# Reading the interface of a minibinder against a DUF4087 protein

The target is a protein containing a DUF4087 domain, and the sequence shown may be just one domain of it.

Target sequence: MAQNTAVPSTSRAAPLENRCGWFHNPTPGNATLTDRDGEWVISTQGGASAEGDWPVFTDAQWKKTNGHYGHGCACMKVVVDRSEQRVLRIASATAKPLKACREDRALPRP

Starting 68-residue binder: GKEELIRELREISRDANQDIKNFIGNFIDDLEKSDDVREVVRKKLEEMLYMPRPDPRPVPLMIDALRR

The site is mostly loops, including target residues 25–29, 44–57 and 62–69, with strand residues Phe23 and Ser43. All structures are computed, and changes in binding reflect how a predictive model rates each interface, with nothing measured. Each design is compared with the parent sequence, the best so far. Replacements always refer to the binder.

## Helix 2 and the loop after helix 3

What does Asn26Asp, in helix 2, do?

Result: It is predicted to be advantageous and enters the parent sequence. Like Asn, Asp hydrogen-bonds to the backbone of target His68 and packs against His68 and Tyr69, but its charge may make it a better acceptor. The backbone of binder Phe23 gains a hydrogen bond to target Tyr69, while binder Gln18 loses one to the target's Phe57 backbone.

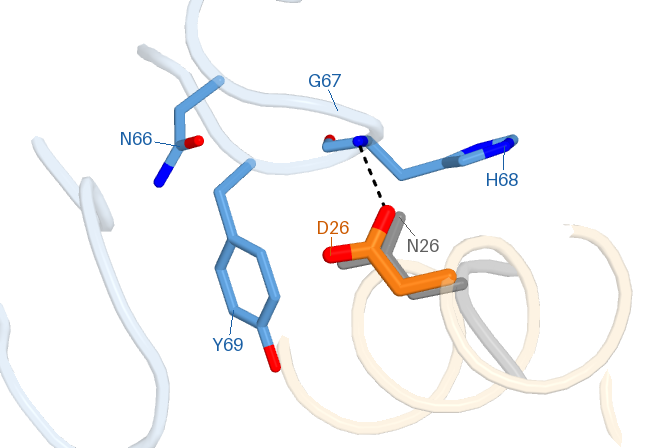
Asn26Asp near target His68 and Tyr69, with the old side chain gray, the new one orange and target residues blue. Dashes in these pictures mark polar contacts in a single prediction; some don't hold up in repeat predictions, and the text doesn't count them.

How does Gln18Tyr, earlier in that helix, fare?

Result: The prediction is that it is severely damaging. Tyr lies against target Phe57 and Trp62 as Gln does, but binder Phe23 and Asp26 lose their hydrogen bonds, and binder Asn22 leaves Trp62. The bulky ring may nudge the helix out of place.

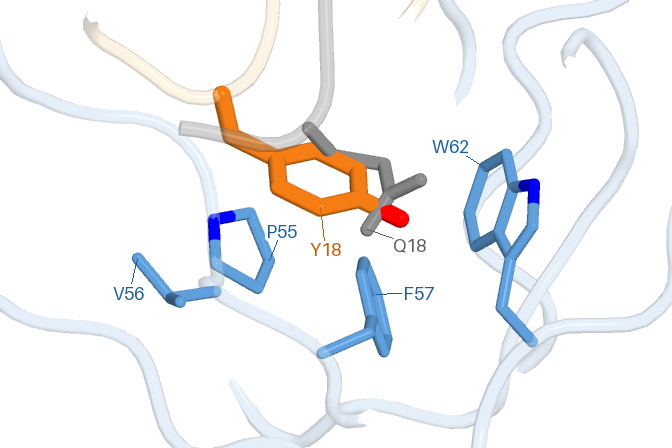
Gln18Tyr with target Phe57 and Trp62.

What follows from Arg53Asn, in the loop?

Result: This is predicted to be highly damaging. Arg hydrogen-bonds to the backbone of target Gly52 and forms a salt bridge with target Asp53. Asn, probably too short, makes no lasting contact.

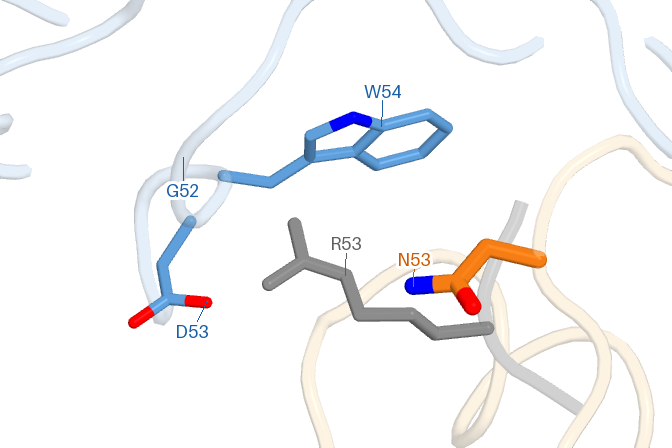
Arg53Asn with target Gly52, Asp53 and Trp54.

What is the effect of Phe23Ile, in helix 2?

Result: The model rates it very damaging. Binder Phe23 bonds to target Tyr69 through its backbone, and with Ile the complex cannot be placed reliably. A backbone contact does not explain this, though branched Ile may disturb the helix or its packing.

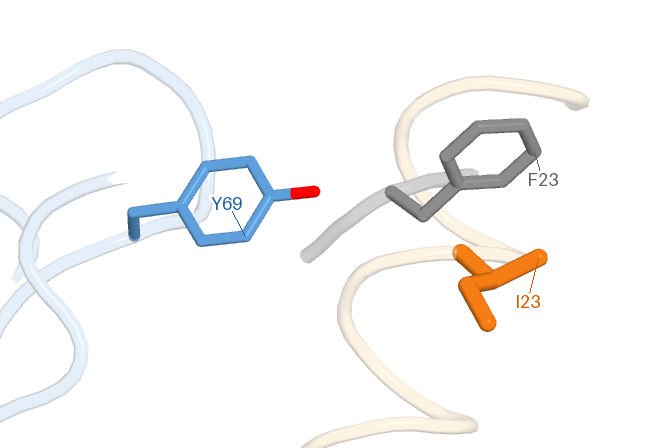
Phe23Ile beside target Tyr69.

How does Asp19Gln, a turn away, compare?

Result: It is predicted to be strongly damaging. Both side chains rest on target Trp54. New contacts appear nearby, but binder Asn22 and Asp26 lose interactions with target His68, and binder Phe23 loses its bond to Tyr69. The longer, neutral side chain seems to reseat the helix.

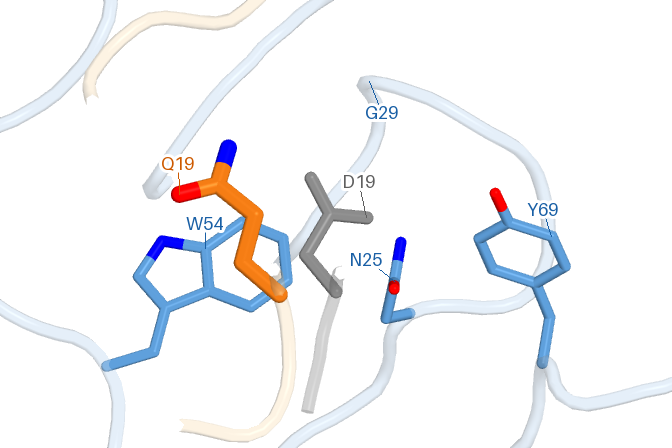
Asp19Gln with target Asn25, Gly29, Trp54 and Tyr69.

## The other helices and the loop

What happens with Glu8Lys/Glu46Arg, in helices 1 and 3?

Result: The pair is predicted to be advantageous, and both replacements are carried forward. Neither position holds a contact with the target before or after, although the backbone of binder Asp19 gains a hydrogen bond to target Tyr69. The more positive charge may help indirectly, but neither replacement can be credited alone.

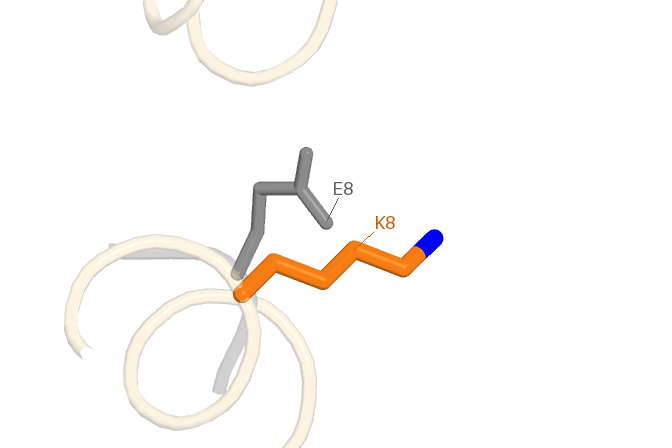
Glu8Lys, with no target residue close enough to draw.

What does Pro52Met do in the loop?

Result: A very damaging effect is predicted. Pro sits against target Gly29 and Ser49, whereas Met meets Gly46 and Ser49. Binder Asp19 loses hydrogen bonds to target Asn25 and Tyr69, and binder Tyr50 loses its backbone bond to target Gly46. Proline's rigidity probably shapes the loop.

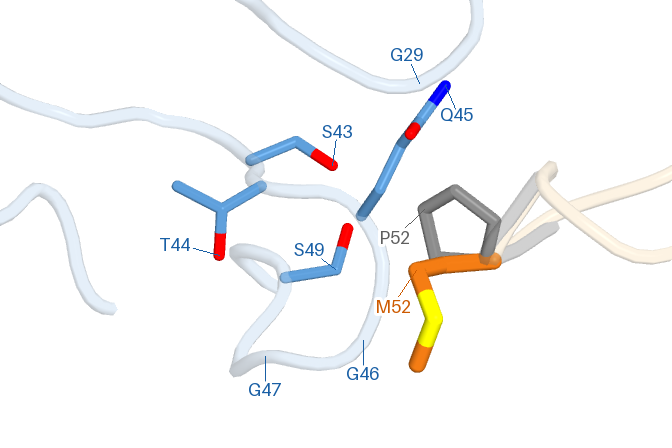
Pro52Met with target Gly29, Gly46 and Ser49.

How does Pro60Arg, in helix 4, fare?

Result: Predicted to be advantageous, it joins the parent sequence. Neither residue touches the target steadily, but the side chain of binder Asp19 gains a hydrogen bond to target Tyr69. Added charge or a steadier helix could be responsible, and the contacts cannot say which.

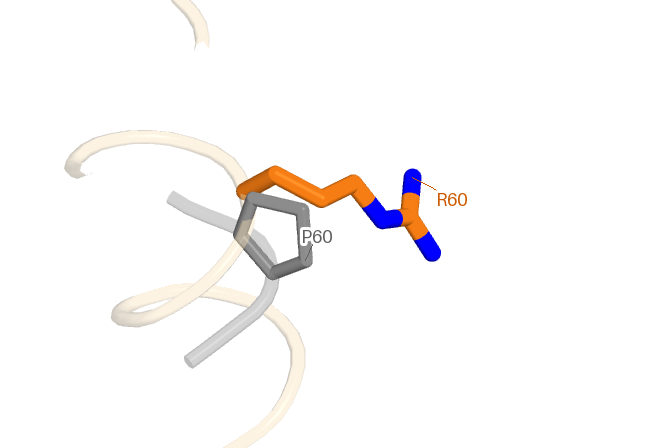
Pro60Arg, with no target residue close enough to draw.

## Around the target's aromatic residues

What is the effect of Asp26Leu/Arg53Ala, in helix 2 and the loop?

Result: Together they are predicted to be severely damaging. The binder docks differently, with Leu26 against target Phe57, Thr58 and Trp62 instead of His68 and Tyr69. Ala53 gives up arginine's hydrogen bonds to the target backbone at Ala50 and Gly52, and its packing on Glu51. This design cannot apportion the loss.

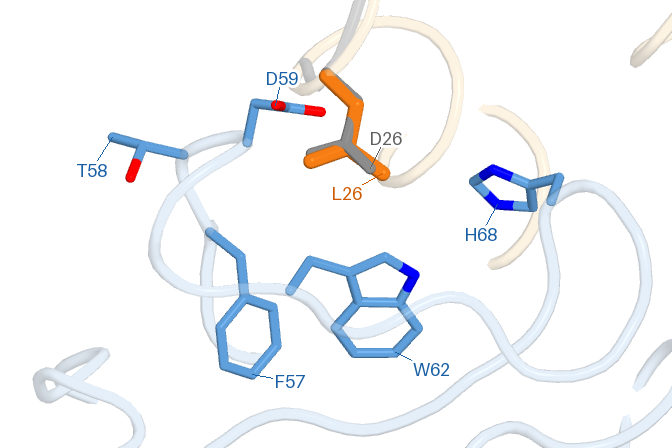
Asp26Leu with target Phe57, Thr58, Trp62 and His68, the old binder laid onto the new pose.

What does Gln18Leu do in helix 2?

Result: The replacement is predicted to be advantageous and is kept. Leu retains target Phe57 and Trp62 and also reaches the target's Phe23 and Trp54, though binder Asn22 leaves Trp62. A moderately sized hydrophobic side chain appears to fit this aromatic pocket better than polar Gln or bulky Tyr.

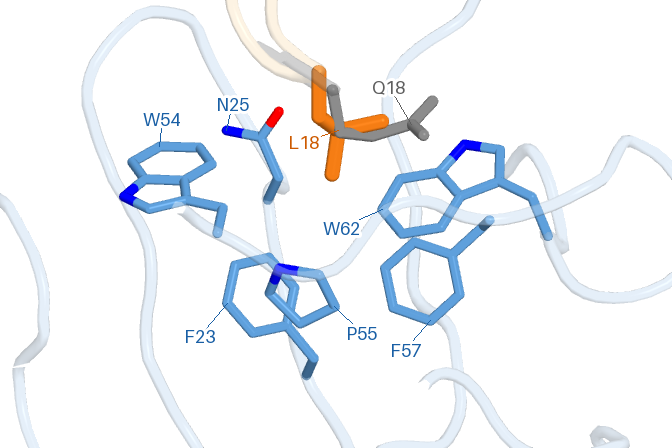
Gln18Leu among target Phe23, Trp54, Phe57 and Trp62.

How does Asp26Leu fare alone?

Result: It is predicted to be highly damaging. Leu packs against target Gly67 and Tyr69 but cannot hydrogen-bond to the His68 backbone. Nonpolar packing seems a poor substitute for that bond.

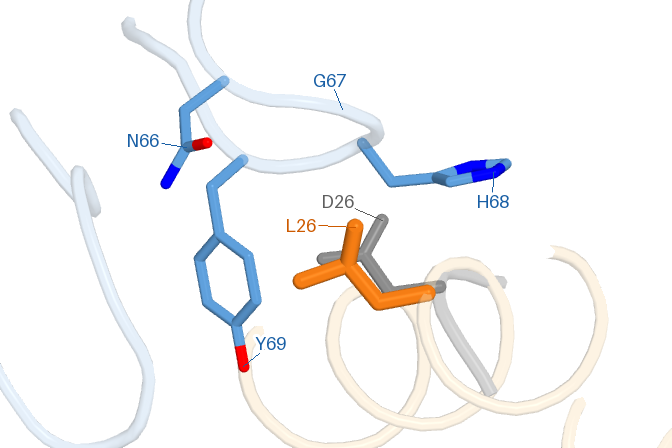
Asp26Leu with target Gly67, His68 and Tyr69.

## The end of helix 3, the loop and helix 2

What follows from Tyr50Glu, in helix 3?

Result: It is predicted to be tolerated, with little change, so the parent sequence keeps Tyr. Glu preserves the packing on target Gln45 and the backbone bond to Gly46. It adds a hydrogen bond to Gln45, to no evident benefit.

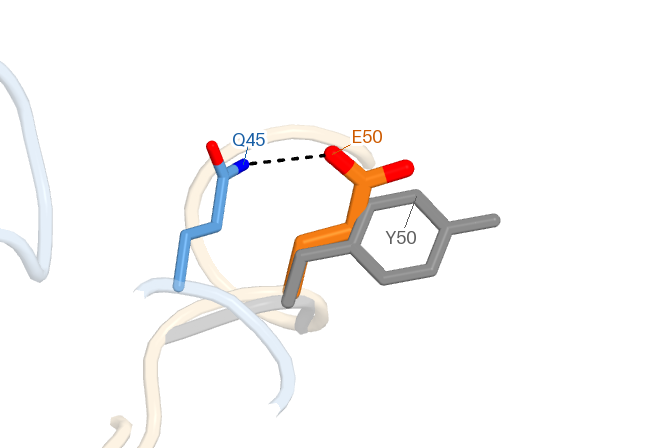
Tyr50Glu beside target Gln45.

And what of Tyr50Leu?

Result: The model finds it tolerated, about level with the unchanged parent sequence. Leu keeps the same contacts with target Gln45 and Gly46. Aromatic, acidic and aliphatic residues all serve, suggesting that the backbone matters most here.

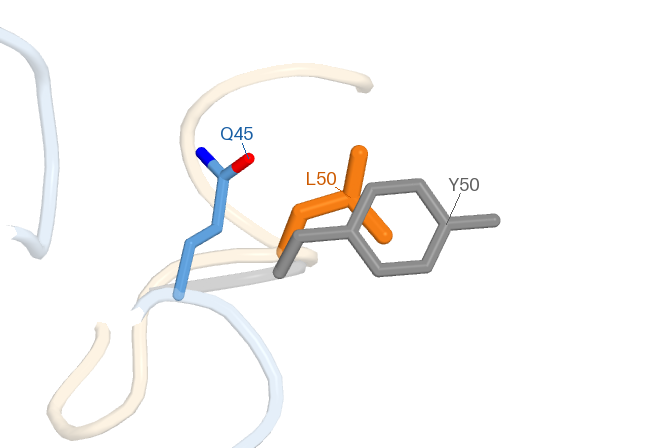
Tyr50Leu beside target Gln45.

What does Arg53Ile do in the loop?

Result: It is predicted to be damaging. Ile only grazes target Pro28, and the bonds to the target's Ala50 and Gly52 backbone disappear. Binder Tyr50 also loses its contacts, though binder Pro52 gains a backbone bond to target Gln45. Like Asn, Ile lacks the reach that arginine appears to supply.

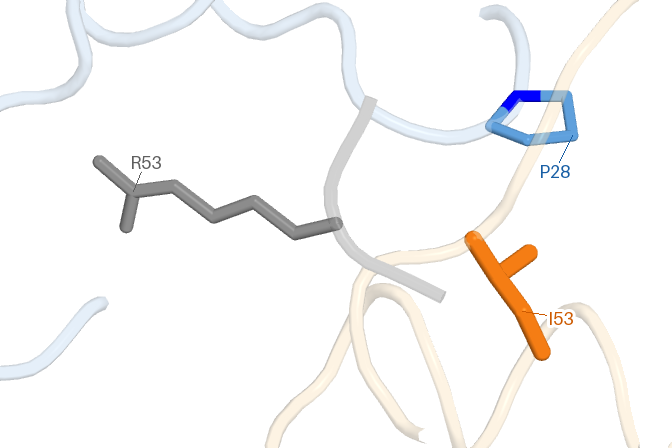
Arg53Ile near target Pro28, the old binder laid onto the new pose.

How does Asp26Ser, in helix 2, compare?

Result: The predicted effect is very damaging. Ser merely brushes target His68, losing the backbone bond and the packing on Tyr69, and binder Asp19 loses its side-chain bond to Tyr69. Polarity alone seems insufficient without the length of Asp or Asn.

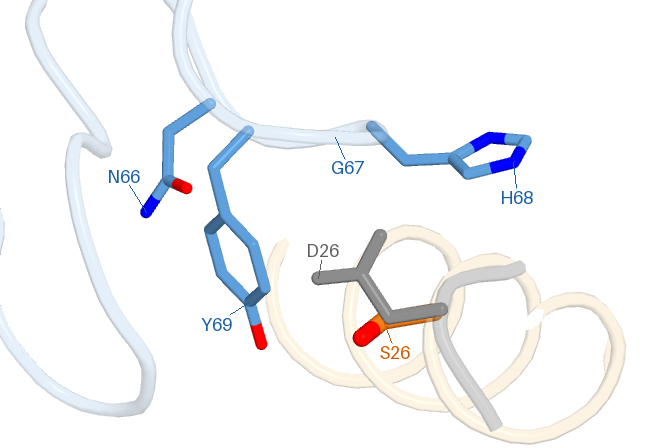
Asp26Ser with target His68 and Tyr69.

What is the effect of Leu18Asp, in the same helix?

Result: This is predicted to be severely damaging. Leu nestles among target Phe23, Trp54, Phe57 and Trp62, whereas Asp yields no dependable binding arrangement. Burying a charge among these rings is probably costly.

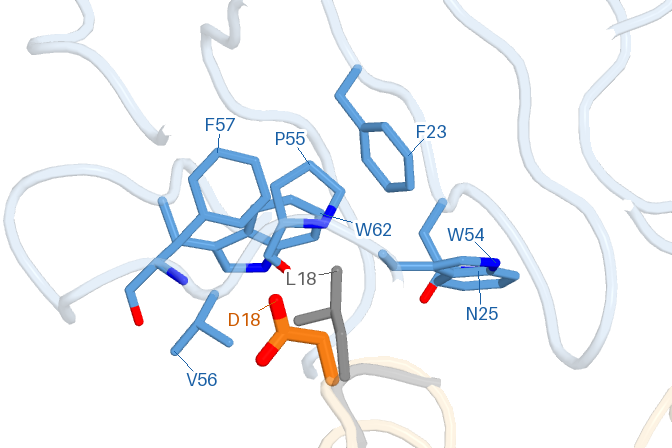
Leu18Asp with target Phe23, Trp54, Phe57 and Trp62, the variant laid onto the earlier design's pose.

What happens with Met51Ile, in the loop?

Result: It is predicted to be tolerated but brings no clear gain, so Met stays. Both pack against target Pro28, which seems content with either hydrophobic shape.

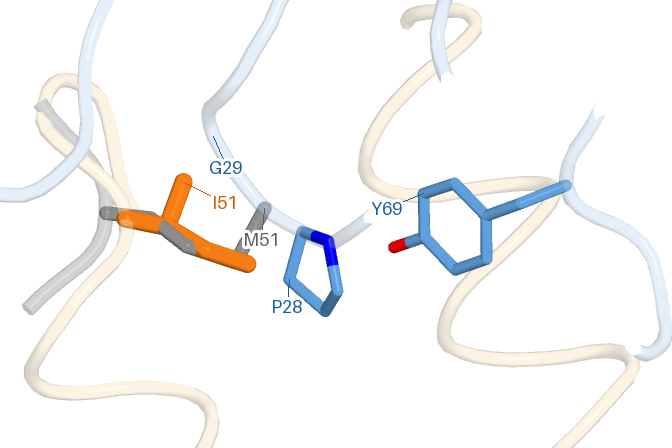
Met51Ile with target Pro28, Gly29 and Tyr69.

## What this target wants

The best design carries Glu8Lys/Gln18Leu/Asn26Asp/Glu46Arg/Pro60Arg. Its interface is modelled with confidence and is predicted to be far better than the starting one.

Final sequence: GKEELIRKLREISRDANLDIKNFIGDFIDDLEKSDDVREVVRKKLREMLYMPRPDPRPVRLMIDALRR

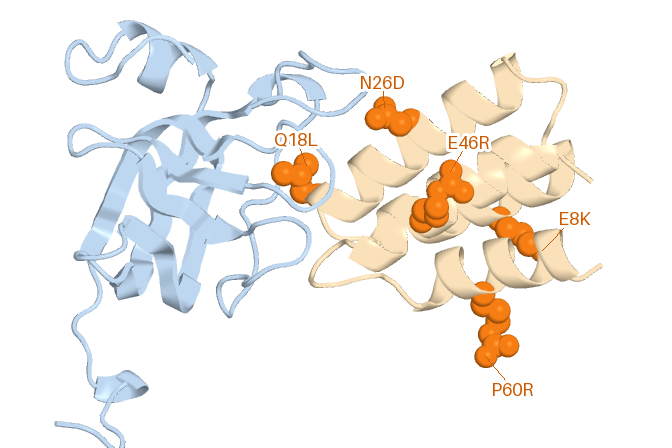
The final complex, with the target pale blue, the binder pale orange and side chains that differ from the start as orange spheres.

The predictions favor an interface carried by binder helix 2. Position 18 wants a medium hydrophobic side chain, Leu, in the target's aromatic pocket. Positions 19 and 26 favor Asp, the first bonding to target Asn25, Gly29 and Tyr69, the second to the His68 backbone. Binder Phe23 is best kept. Binder Asn22 and Asp29 add hydrogen bonds to target Asn25 and His68 respectively, but neither is varied here.

In the binder's loop, the predictions favor rigid Pro52 and long Arg53, which reaches the target backbone. Position 50 accepts varied chemistry, and position 51 takes Met or Ile. Away from the interface, Lys8 with Arg46, and Arg60, are favored for uncertain reasons.

The replacements to avoid are a bulky ring or an acid at binder position 18, Gln at 19, Ile at 23, Leu or Ser at 26, Met at 52 and shorter side chains at 53.